# Substitutions at an antibody interface with the DNA ligase 4 BRCT domain

A glutamine on a loop of the BRCT domain of human DNA ligase 4 meets both chains of our starting antibody Fv. Around it lie a tyrosine, an isoleucine and several acidic side chains.

The target sequence: KISNIFEDVEFCVMSGTDSQPKPDLENRIAEFGGYIVQNPGPDTYCVIAGSENIRVKNIILSNKHDVVKPAWLLECFKTKSFVPWQPRFM

The starting Fv: VH: QVQLVQSGAEVKKPGSSVKVSCKASGYTFTYGPVSWVRQAPGQGLEWMGRINPSRGTTNYAQKFQGRVTITADKSTSTAYMELSSLRSEDTAVYYCARPARSIVNVDVLAYWGQGTTVTVSS VL: QSVLTQPPSASGTPGQRVTISCSGSSSNIGDLYVNWYQQLPGTAPKLLIYDNNKRARGVPDRFSGSKSGTSASLAISGLQSEDEADYYCAAWDASLDAYVFGGGIKLTVL

Predicted complex (target, then binder):
């Protein structure tokens, strides 16, 4: 465990990128204190999506969850801090 | 050492309710959900639902929606599953189950209670 | 009918390799992780394989998991008499928003 910045924070990673695959992002979230569900729910802080597949498109259309790019996670990992969301991450 | 200890066997009449407890020890109670899974005699496993003990949020399988209530008491590290309007078909062994801290995906049922037999007979 | 489909039984002889199958859909096995549980007679289920192919603590390496498309497989090499049990595949189903199990497969060691 590298950090506690995501302690008690629930994430759902729907997709990654070629350089940051879904399982790797999930493991890093856990190293920073977070935990992973495979389908987002009311307690899910945000959905991580590196690429748009049909599942990601459906969650965006529902407008029930914030969908954030892996780049946001990478910045949090680099700085070891809870980085605010900005347009470049969404 | 992680343990999930469930309440003892119950015999119930049709139309009544049953409430099964699951006490967790050796494990941060608010980490990850508590799930309930049942198994009728000679049948397979059936997921009933789960609770996030930290926030109290529940998720129930559609088959049980309206009859099942899952609760958690953080002060005693105990989860409860209550099933109402019992029928003979609800005769089963009821298990609680939880993720392991070493497994990132909290949907995975890594630790299981010993099971509670509920018999519904008329 | 179970959301995940498994044959009802399988058999093998000691030392053999057996493969246990599980069939699902894009809303579960296709897009999400598959987990496997072993249930010995009269006992609670035990986690065997998680996240498609990872062995749980204490599980021998003769057990292996894999998936392709919407189907998953559990392989047991060097079959032993203590492997006689019921085996369940499981996955979260995104459409149902629920955890789902296969119907279970009884493995007999002859």
């Amino acid at each position: 465990k590298i950090s506690n910045i995501f302690e008690d924070v629930e994430f759902c990673v729907m997709s990654g990128t070629d350089s940051q695959p879904k399982p790797d992002l999930e493991n890093r979230i856990a190293e920073f204190g977070g935990y992973i569900v495979q389908n987002p729910g009311p307690d899910t802080y945000c959905v991580i999506a590196g690429s748009e597949n049909i599942r990601v498109k459906n969650i965006i259309l529902s407008n029930k969850h914030d969908v954030v790019k892996p780049a946001w996670l990478l910045e949090c990992f680099k700085t070891k801090s809870f980085v605010p969301w900005q347009p470049r991450f969404m | 050492q992680v343990q999930l200890v469930q309440s003892g066997a119950e015999v119930k009449k049709p139309g009544s309710s049953v409430k099964v407890s699951c006490k967790a020890s050796g494990y941060t109670f608010t980490y990850g959900p508590v799930s309930w899974v049942r198994q009728a005699p000679g049948q397979g496993l059936e997921w009933m639902g789960r609770i996030n003990p930290s926030r109290g949020t529940t998720n129930y399988a559609q088959k049980f929606q309206g009859r099942v209530t899952i609760t958690a008491d953080k002060s005693t590290s105990t989860a409860y599953m209550e099933l109402s309007s019992l029928r003979s078909e609800d005769t089963a062994v009821y298990y609680c189950a939880r993720p392991a801290r070493s497994i990132v995906n909290v949907d995975v049922l890594a630790y299981w209670g010993q099971g509670t037999t509920v018999t519904v007979s008329s | 009918q179970s959301v995940l489909t498994q044959p009802p039984s399988a058999s093998g002889t000691p030392g053999q390799r057996v493969t246990i199958s599980c069939s699902g859909s894009s809303s579960n096995i296709g897009d999400l992780y598959v987990n496997w549980y072993q249930q010995l007679p009269g006992t609670a289920p035990k986690l065997l394989i998680y996240d498609n192919n990872k062995r749980a603590r204490g599980v021998p390496d003769r057990f292996s998991g894999s998936k392709s498309g919407t189907s998953a497989s559990l392989a047991i090499s060097g079959l032993q008499s203590e492997d006689e049990a019921d085996y369940y595949c499981a996955a979260w189903d995104a459409s149902l928003d629920a955890y789902v199990f296969g119907g279970g497969i009884k493995l007999t060691v002859l």

Nothing here has been measured at the bench: the structures and all effects on binding are a model's predictions. A script makes each candidate from the incumbent, the best design so far. Antibody residues carry VH or VL and are numbered sequentially along each chain; all others belong to the target.

## VH Arg55→Tyr/Val104→Ala

VH Arg55 in CDR-H2 rests against Asp43, while VH Val104 in CDR-H3 touches Glu26, Ala30 and Ile36. What happens with tyrosine and alanine in their places?

The modelled interaction gets stronger, and this candidate becomes the incumbent. The tyrosine still lies against Asp43, while the alanine trades side-chain packing for a backbone hydrogen bond with Ile36. VH Asp107 loses its packing against Gln38, and VL Ala94 its bond to Asn39. A smaller residue may let the backbones fit better, but this pair alone cannot assign the credit.

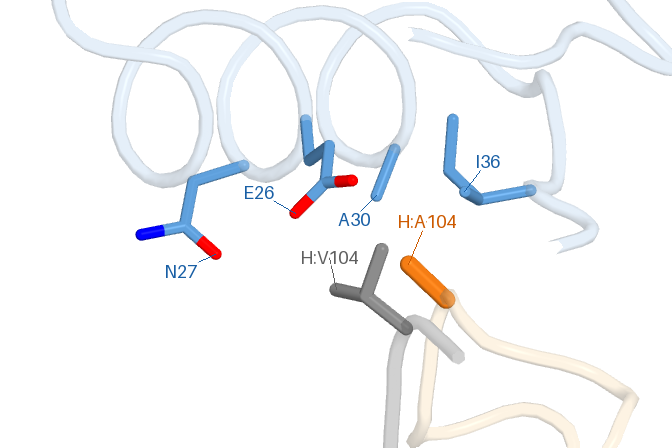
VH Val104→Ala beside Glu26, Asn27, Ala30 and Ile36, with the old side chain gray, the new one orange and target residues blue. In every panel, a dashed line is a polar contact in that particular model; the discussion ignores those that don't recur across predictions.

## VL Lys54→Thr

VL Lys54 in CDR-L2 only grazes Asn27. Does threonine make a difference?

Predicted binding is essentially unchanged, so the incumbent stays. Threonine has no lasting target contact, and there was probably little to lose.

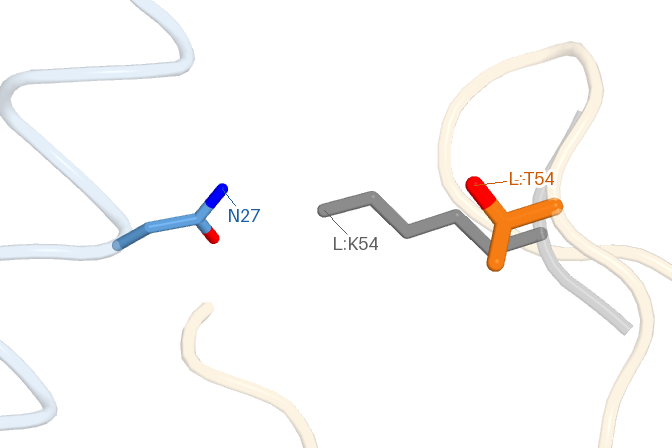
VL Lys54→Thr near target Asn27.

## VH Ser54→Lys

VH Ser54 in CDR-H2 bonds to Asp8 in the starting design but has no stable partner in the incumbent. How does lysine fare?

By the model, this candidate is slightly more likely to bind, and it is carried forward. Lysine forms a salt bridge with Asp8, suggesting that its reach and positive charge suit this acidic spot.

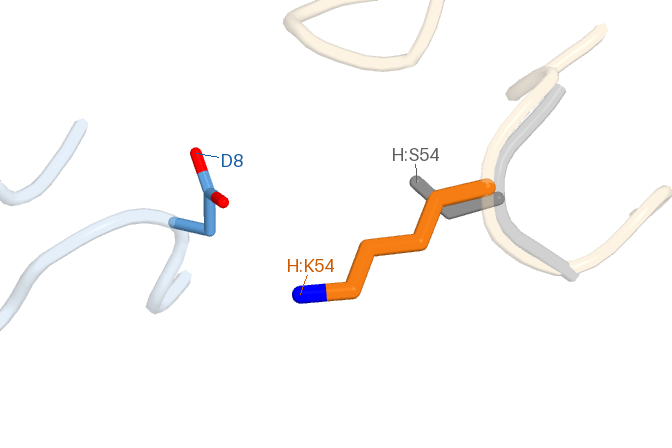
VH Ser54→Lys with target Asp8.

## VH Asn105→Thr/VL Asp31→Gly

VH Asn105 leans on Gln38, and VL Asp31 in CDR-L1 on the target's Arg55. What follows from switching them to threonine and glycine?

The modelled interaction probably gets weaker, and neither is kept. Threonine still touches Gln38, but glycine gives up Arg55, and VH Asp107 loses its hydrogen bond to the Gln38 backbone. Either loss could matter.

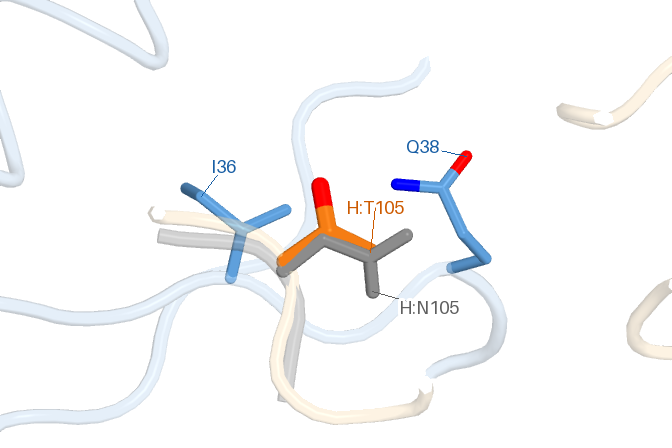
VH Asn105→Thr beside target Ile36 and Gln38.

## VH Thr28→Ser

VH Thr28 in CDR-H1 makes no consistent contact with the target. Does serine, a methyl group smaller, change anything?

The modelled interaction strengthens slightly, giving a new incumbent. Serine merely brushes Asp8, but nearby VH Thr30 gains a hydrogen bond to that residue. The benefit may be indirect, through a small adjustment of the loop.

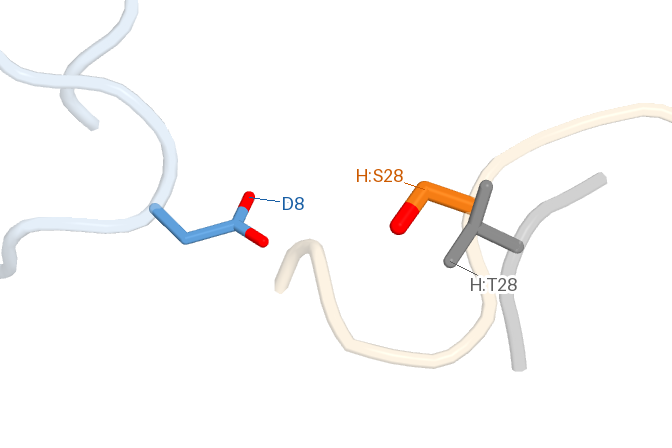
VH Thr28→Ser near target Asp8.

## VH Asn105→Leu/Val106→Tyr

VH Asn105 touches Gln38, while VH Val106 sits against Tyr35 and pairs its backbone with Ile36. How does the site respond to leucine and tyrosine?

This candidate is far less likely to bind, by the model, and is discarded. Leucine contacts Ile36 instead of Gln38; tyrosine keeps valine's contacts and adds Val37. VH Lys54 engages Asp8 and VL Lys54 bonds to Asn27, but VH Thr30 releases Asp8 and VH Asp107 lets go of Gln38. Extra bulk may push CDR-H3 off the glutamine, though neither substitution can be blamed alone.

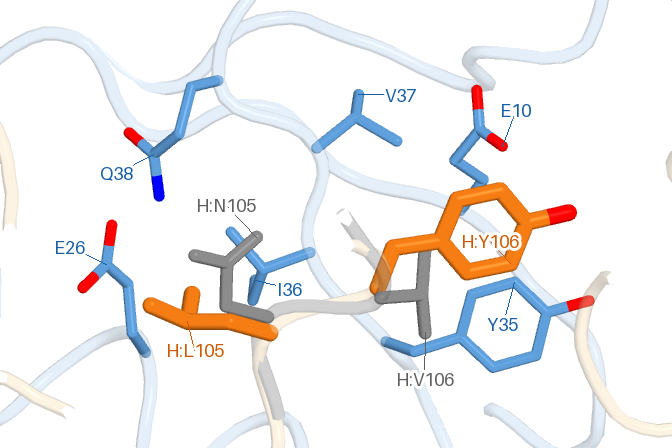
VH Asn105→Leu/Val106→Tyr among target Glu10, Glu26, Tyr35, Ile36, Val37 and Gln38.

## VH Tyr31→Phe

VH Tyr31 in CDR-H1 lies against Tyr35. What if phenylalanine removes its hydroxyl?

The modelled interaction holds level, and tyrosine stays. Phenylalanine preserves the Tyr35 contact, so the hydroxyl seems dispensable. At Asp8, a salt bridge from VH Lys54 replaces the bond from VH Thr30.

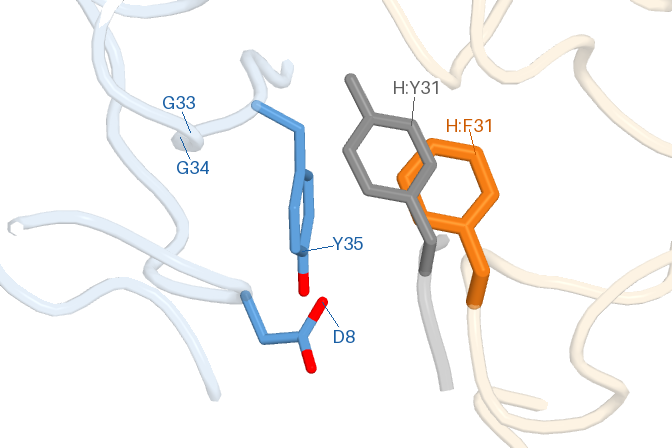
VH Tyr31→Phe with target Asp8, Gly33, Gly34 and Tyr35.

## VL Asn52→Asp

VL Asn52 in CDR-L2 has no regular target partner. Does a negative charge register here?

The model finds binding about as likely as before, and the incumbent stands. Aspartate also stays out of contact, which probably explains the indifference.

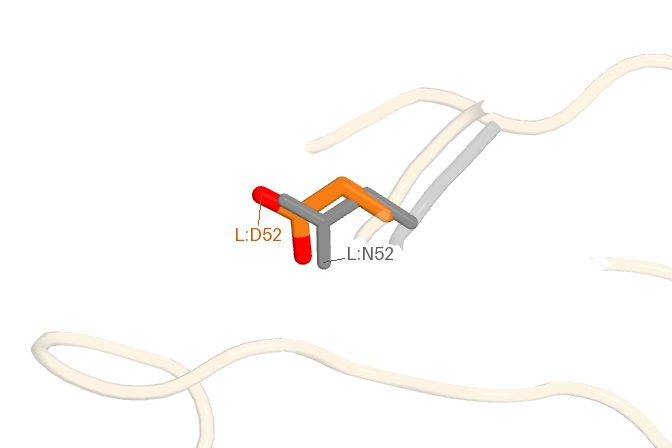
VL Asn52→Asp, with no target residue close enough to draw.

## VH Asn52→Lys/VL Tyr33→Glu

VH Asn52 hydrogen-bonds to Asp43. VL Tyr33 nestles against Lys22, Glu26 and Gln38, with a hydrogen bond to Glu26. What do charged replacements do?

The modelled interaction gets weaker, so both are dropped. Lysine forms salt bridges with Glu10 and Asp43, while glutamate pairs with Lys22 and still engages Gln38. However, the tyrosine's Glu26 contacts vanish, VH Thr30 leaves Asp8 and VH Thr57 leaves Pro42. The new ion pairs may not repay the lost packing and the cost of stripping water from charges.

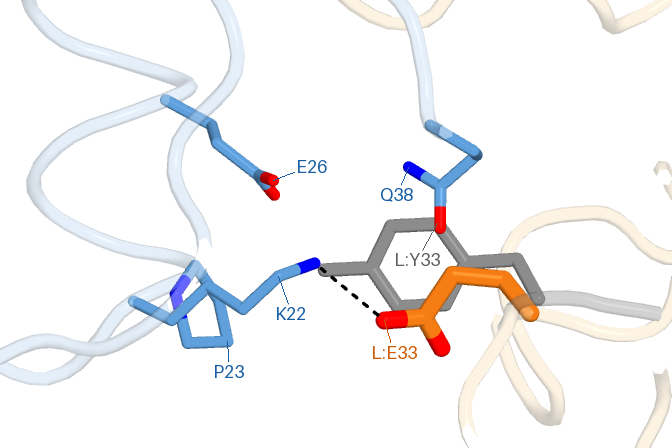
VL Tyr33→Glu beside target Lys22, Pro23, Glu26 and Gln38.

## VL Trp92→Thr

VL Trp92 in CDR-L3 rests on Asn39. How does the much smaller threonine compare?

Binding becomes slightly more likely, by the model, and this candidate takes over as incumbent. Threonine contacts Gln38 instead of Asn39. A compact side chain may fit more comfortably beside the already surrounded glutamine.

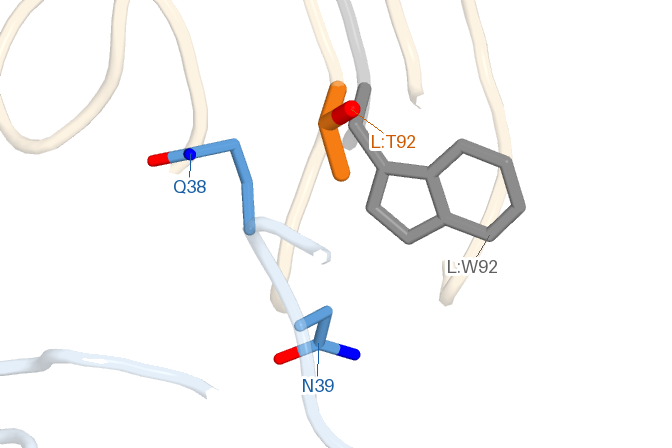
VL Trp92→Thr with target Gln38 and Asn39.

## VH Tyr55→Arg

VH Tyr55 sits against Asp43. What does restoring the original arginine do?

Little changes in the modelled interaction, and tyrosine is retained. Arginine touches Asp43 too, while VH Lys54 bridges to Asp8 and VL Leu32 shifts from Gln38 to the target's Arg55. Either long side chain apparently serves here.

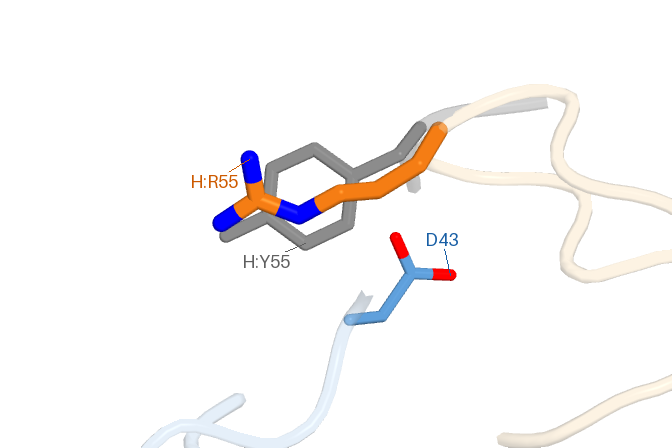
VH Tyr55→Arg beside target Asp43.

## VL Tyr33→Lys

VL Tyr33 spans Lys22 and Glu26 on a target helix and Gln38 on the loop. What is the effect of lysine here?

The candidate is less likely to bind, by the model, and is set aside. Lysine makes a salt bridge with Glu26 and touches Gln38, but the packing against the helix is gone. As with glutamate, a flexible charged side chain seems a poor stand-in for a broad, hydrogen-bonding ring.

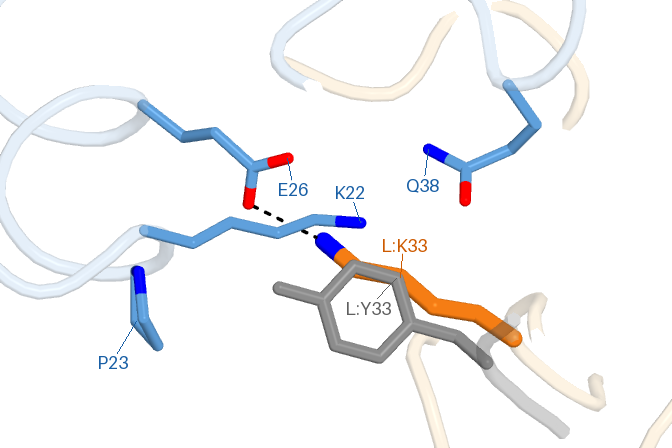
VL Tyr33→Lys among target Lys22, Pro23, Glu26 and Gln38.

## VH Tyr31→Leu

VH Tyr31 meets Tyr35. How does leucine, hydrophobic but not aromatic, perform?

A weaker modelled interaction is the probable result, so the incumbent remains. Leucine still touches Tyr35, and VH Lys54 gains a salt bridge to Asp8, so the contacts alone do not explain a decline. Since phenylalanine is tolerated, a flat ring may fit Tyr35 better.

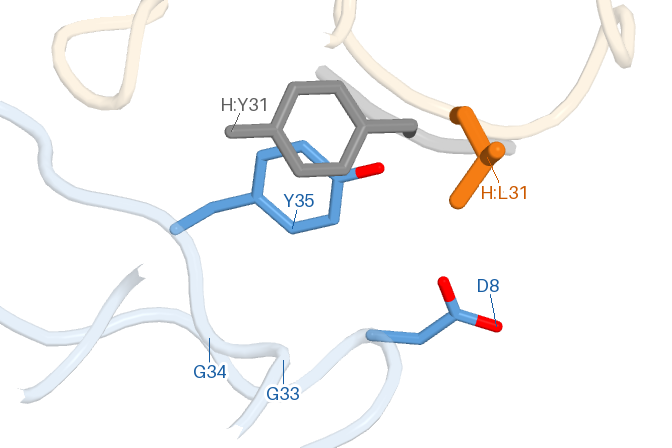
VH Tyr31→Leu with target Asp8, Gly33, Gly34 and Tyr35.

## VH Ala104→Val

VH Ala104 bonds backbone to backbone with Ile36. What happens when valine returns?

The modelled interaction weakens, and alanine stays. Valine keeps the backbone bond and again touches Glu26, Ala30 and Ile36. Yet VL Asp31, VL Leu32 and VL Tyr33 lose their packing against target Arg55, Gln38 and Glu26, respectively, as though valine props the interface open. With the neutral reversal at VH position 55, this points to alanine as the source of the first candidate's gain.

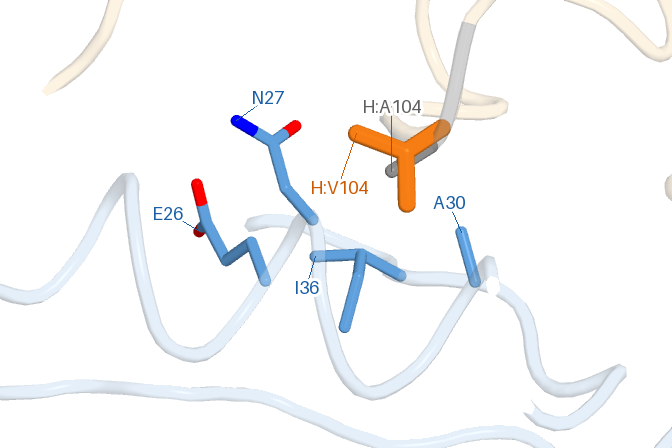
VH Ala104→Val beside target Glu26, Asn27, Ala30 and Ile36.

## VH Thr57→Tyr

VH Thr57 in CDR-H2 touches Pro42 and Asp43 and hydrogen-bonds to the latter. What does tyrosine bring?

By the model, binding is about equally likely, and threonine is kept. Tyrosine holds Pro42 but not Asp43, VH Asn52 gains a bond to Tyr35, and VL Asp31 leaves target Arg55. The gains and losses plausibly cancel.

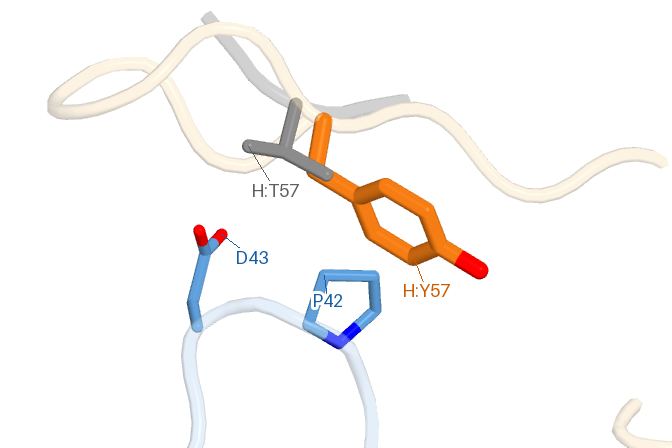
VH Thr57→Tyr with target Pro42 and Asp43.

## The resulting Fv

The best design overall: VH: QVQLVQSGAEVKKPGSSVKVSCKASGYSFTYGPVSWVRQAPGQGLEWMGRINPKYGTTNYAQKFQGRVTITADKSTSTAYMELSSLRSEDTAVYYCARPARSIANVDVLAYWGQGTTVTVSS VL: QSVLTQPPSASGTPGQRVTISCSGSSSNIGDLYVNWYQQLPGTAPKLLIYDNNKRARGVPDRFSGSKSGTSASLAISGLQSEDEADYYCAATDASLDAYVFGGGIKLTVL

It carries VH Thr28→Ser/Ser54→Lys/Arg55→Tyr/Val104→Ala and VL Trp92→Thr. Its modelled interaction is far stronger than the starting design's, and its interface is predicted with confidence.

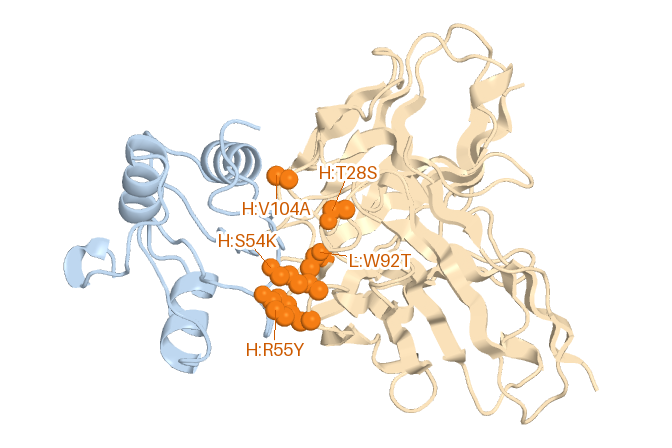
The whole final complex, with the target pale blue, the binder pale orange and side chains that differ from the start as orange spheres.

## What this target wants from a binder

The predictions favor a compact CDR-H3 along the target loop from Tyr35 to Gln38. VH Ala104 and VH Val106 pair with the Ile36 backbone, while polar VH Asn105 and VH Asp107 hold Gln38, joined by VL Leu32 and the small VL Thr92.

On either side, they favor rings: tyrosine at VL position 33 against Lys22, Glu26 and Gln38, and tyrosine or phenylalanine at VH position 31 against Tyr35.

The acidic loop residues take hydrogen-bond donors, with VH Asn52 and VH Thr57 at Asp43, and VH Thr30 and VH Arg101 at Asp8. Lysine at VH position 54 helps slightly, although its salt bridge comes and goes and is absent from the final model. VH position 55 accepts tyrosine or arginine.

The model disfavors extra bulk at VH positions 104 to 106 and a charge in place of VL Tyr33. Be wary of any new contact that costs the antibody its predicted hold on Gln38.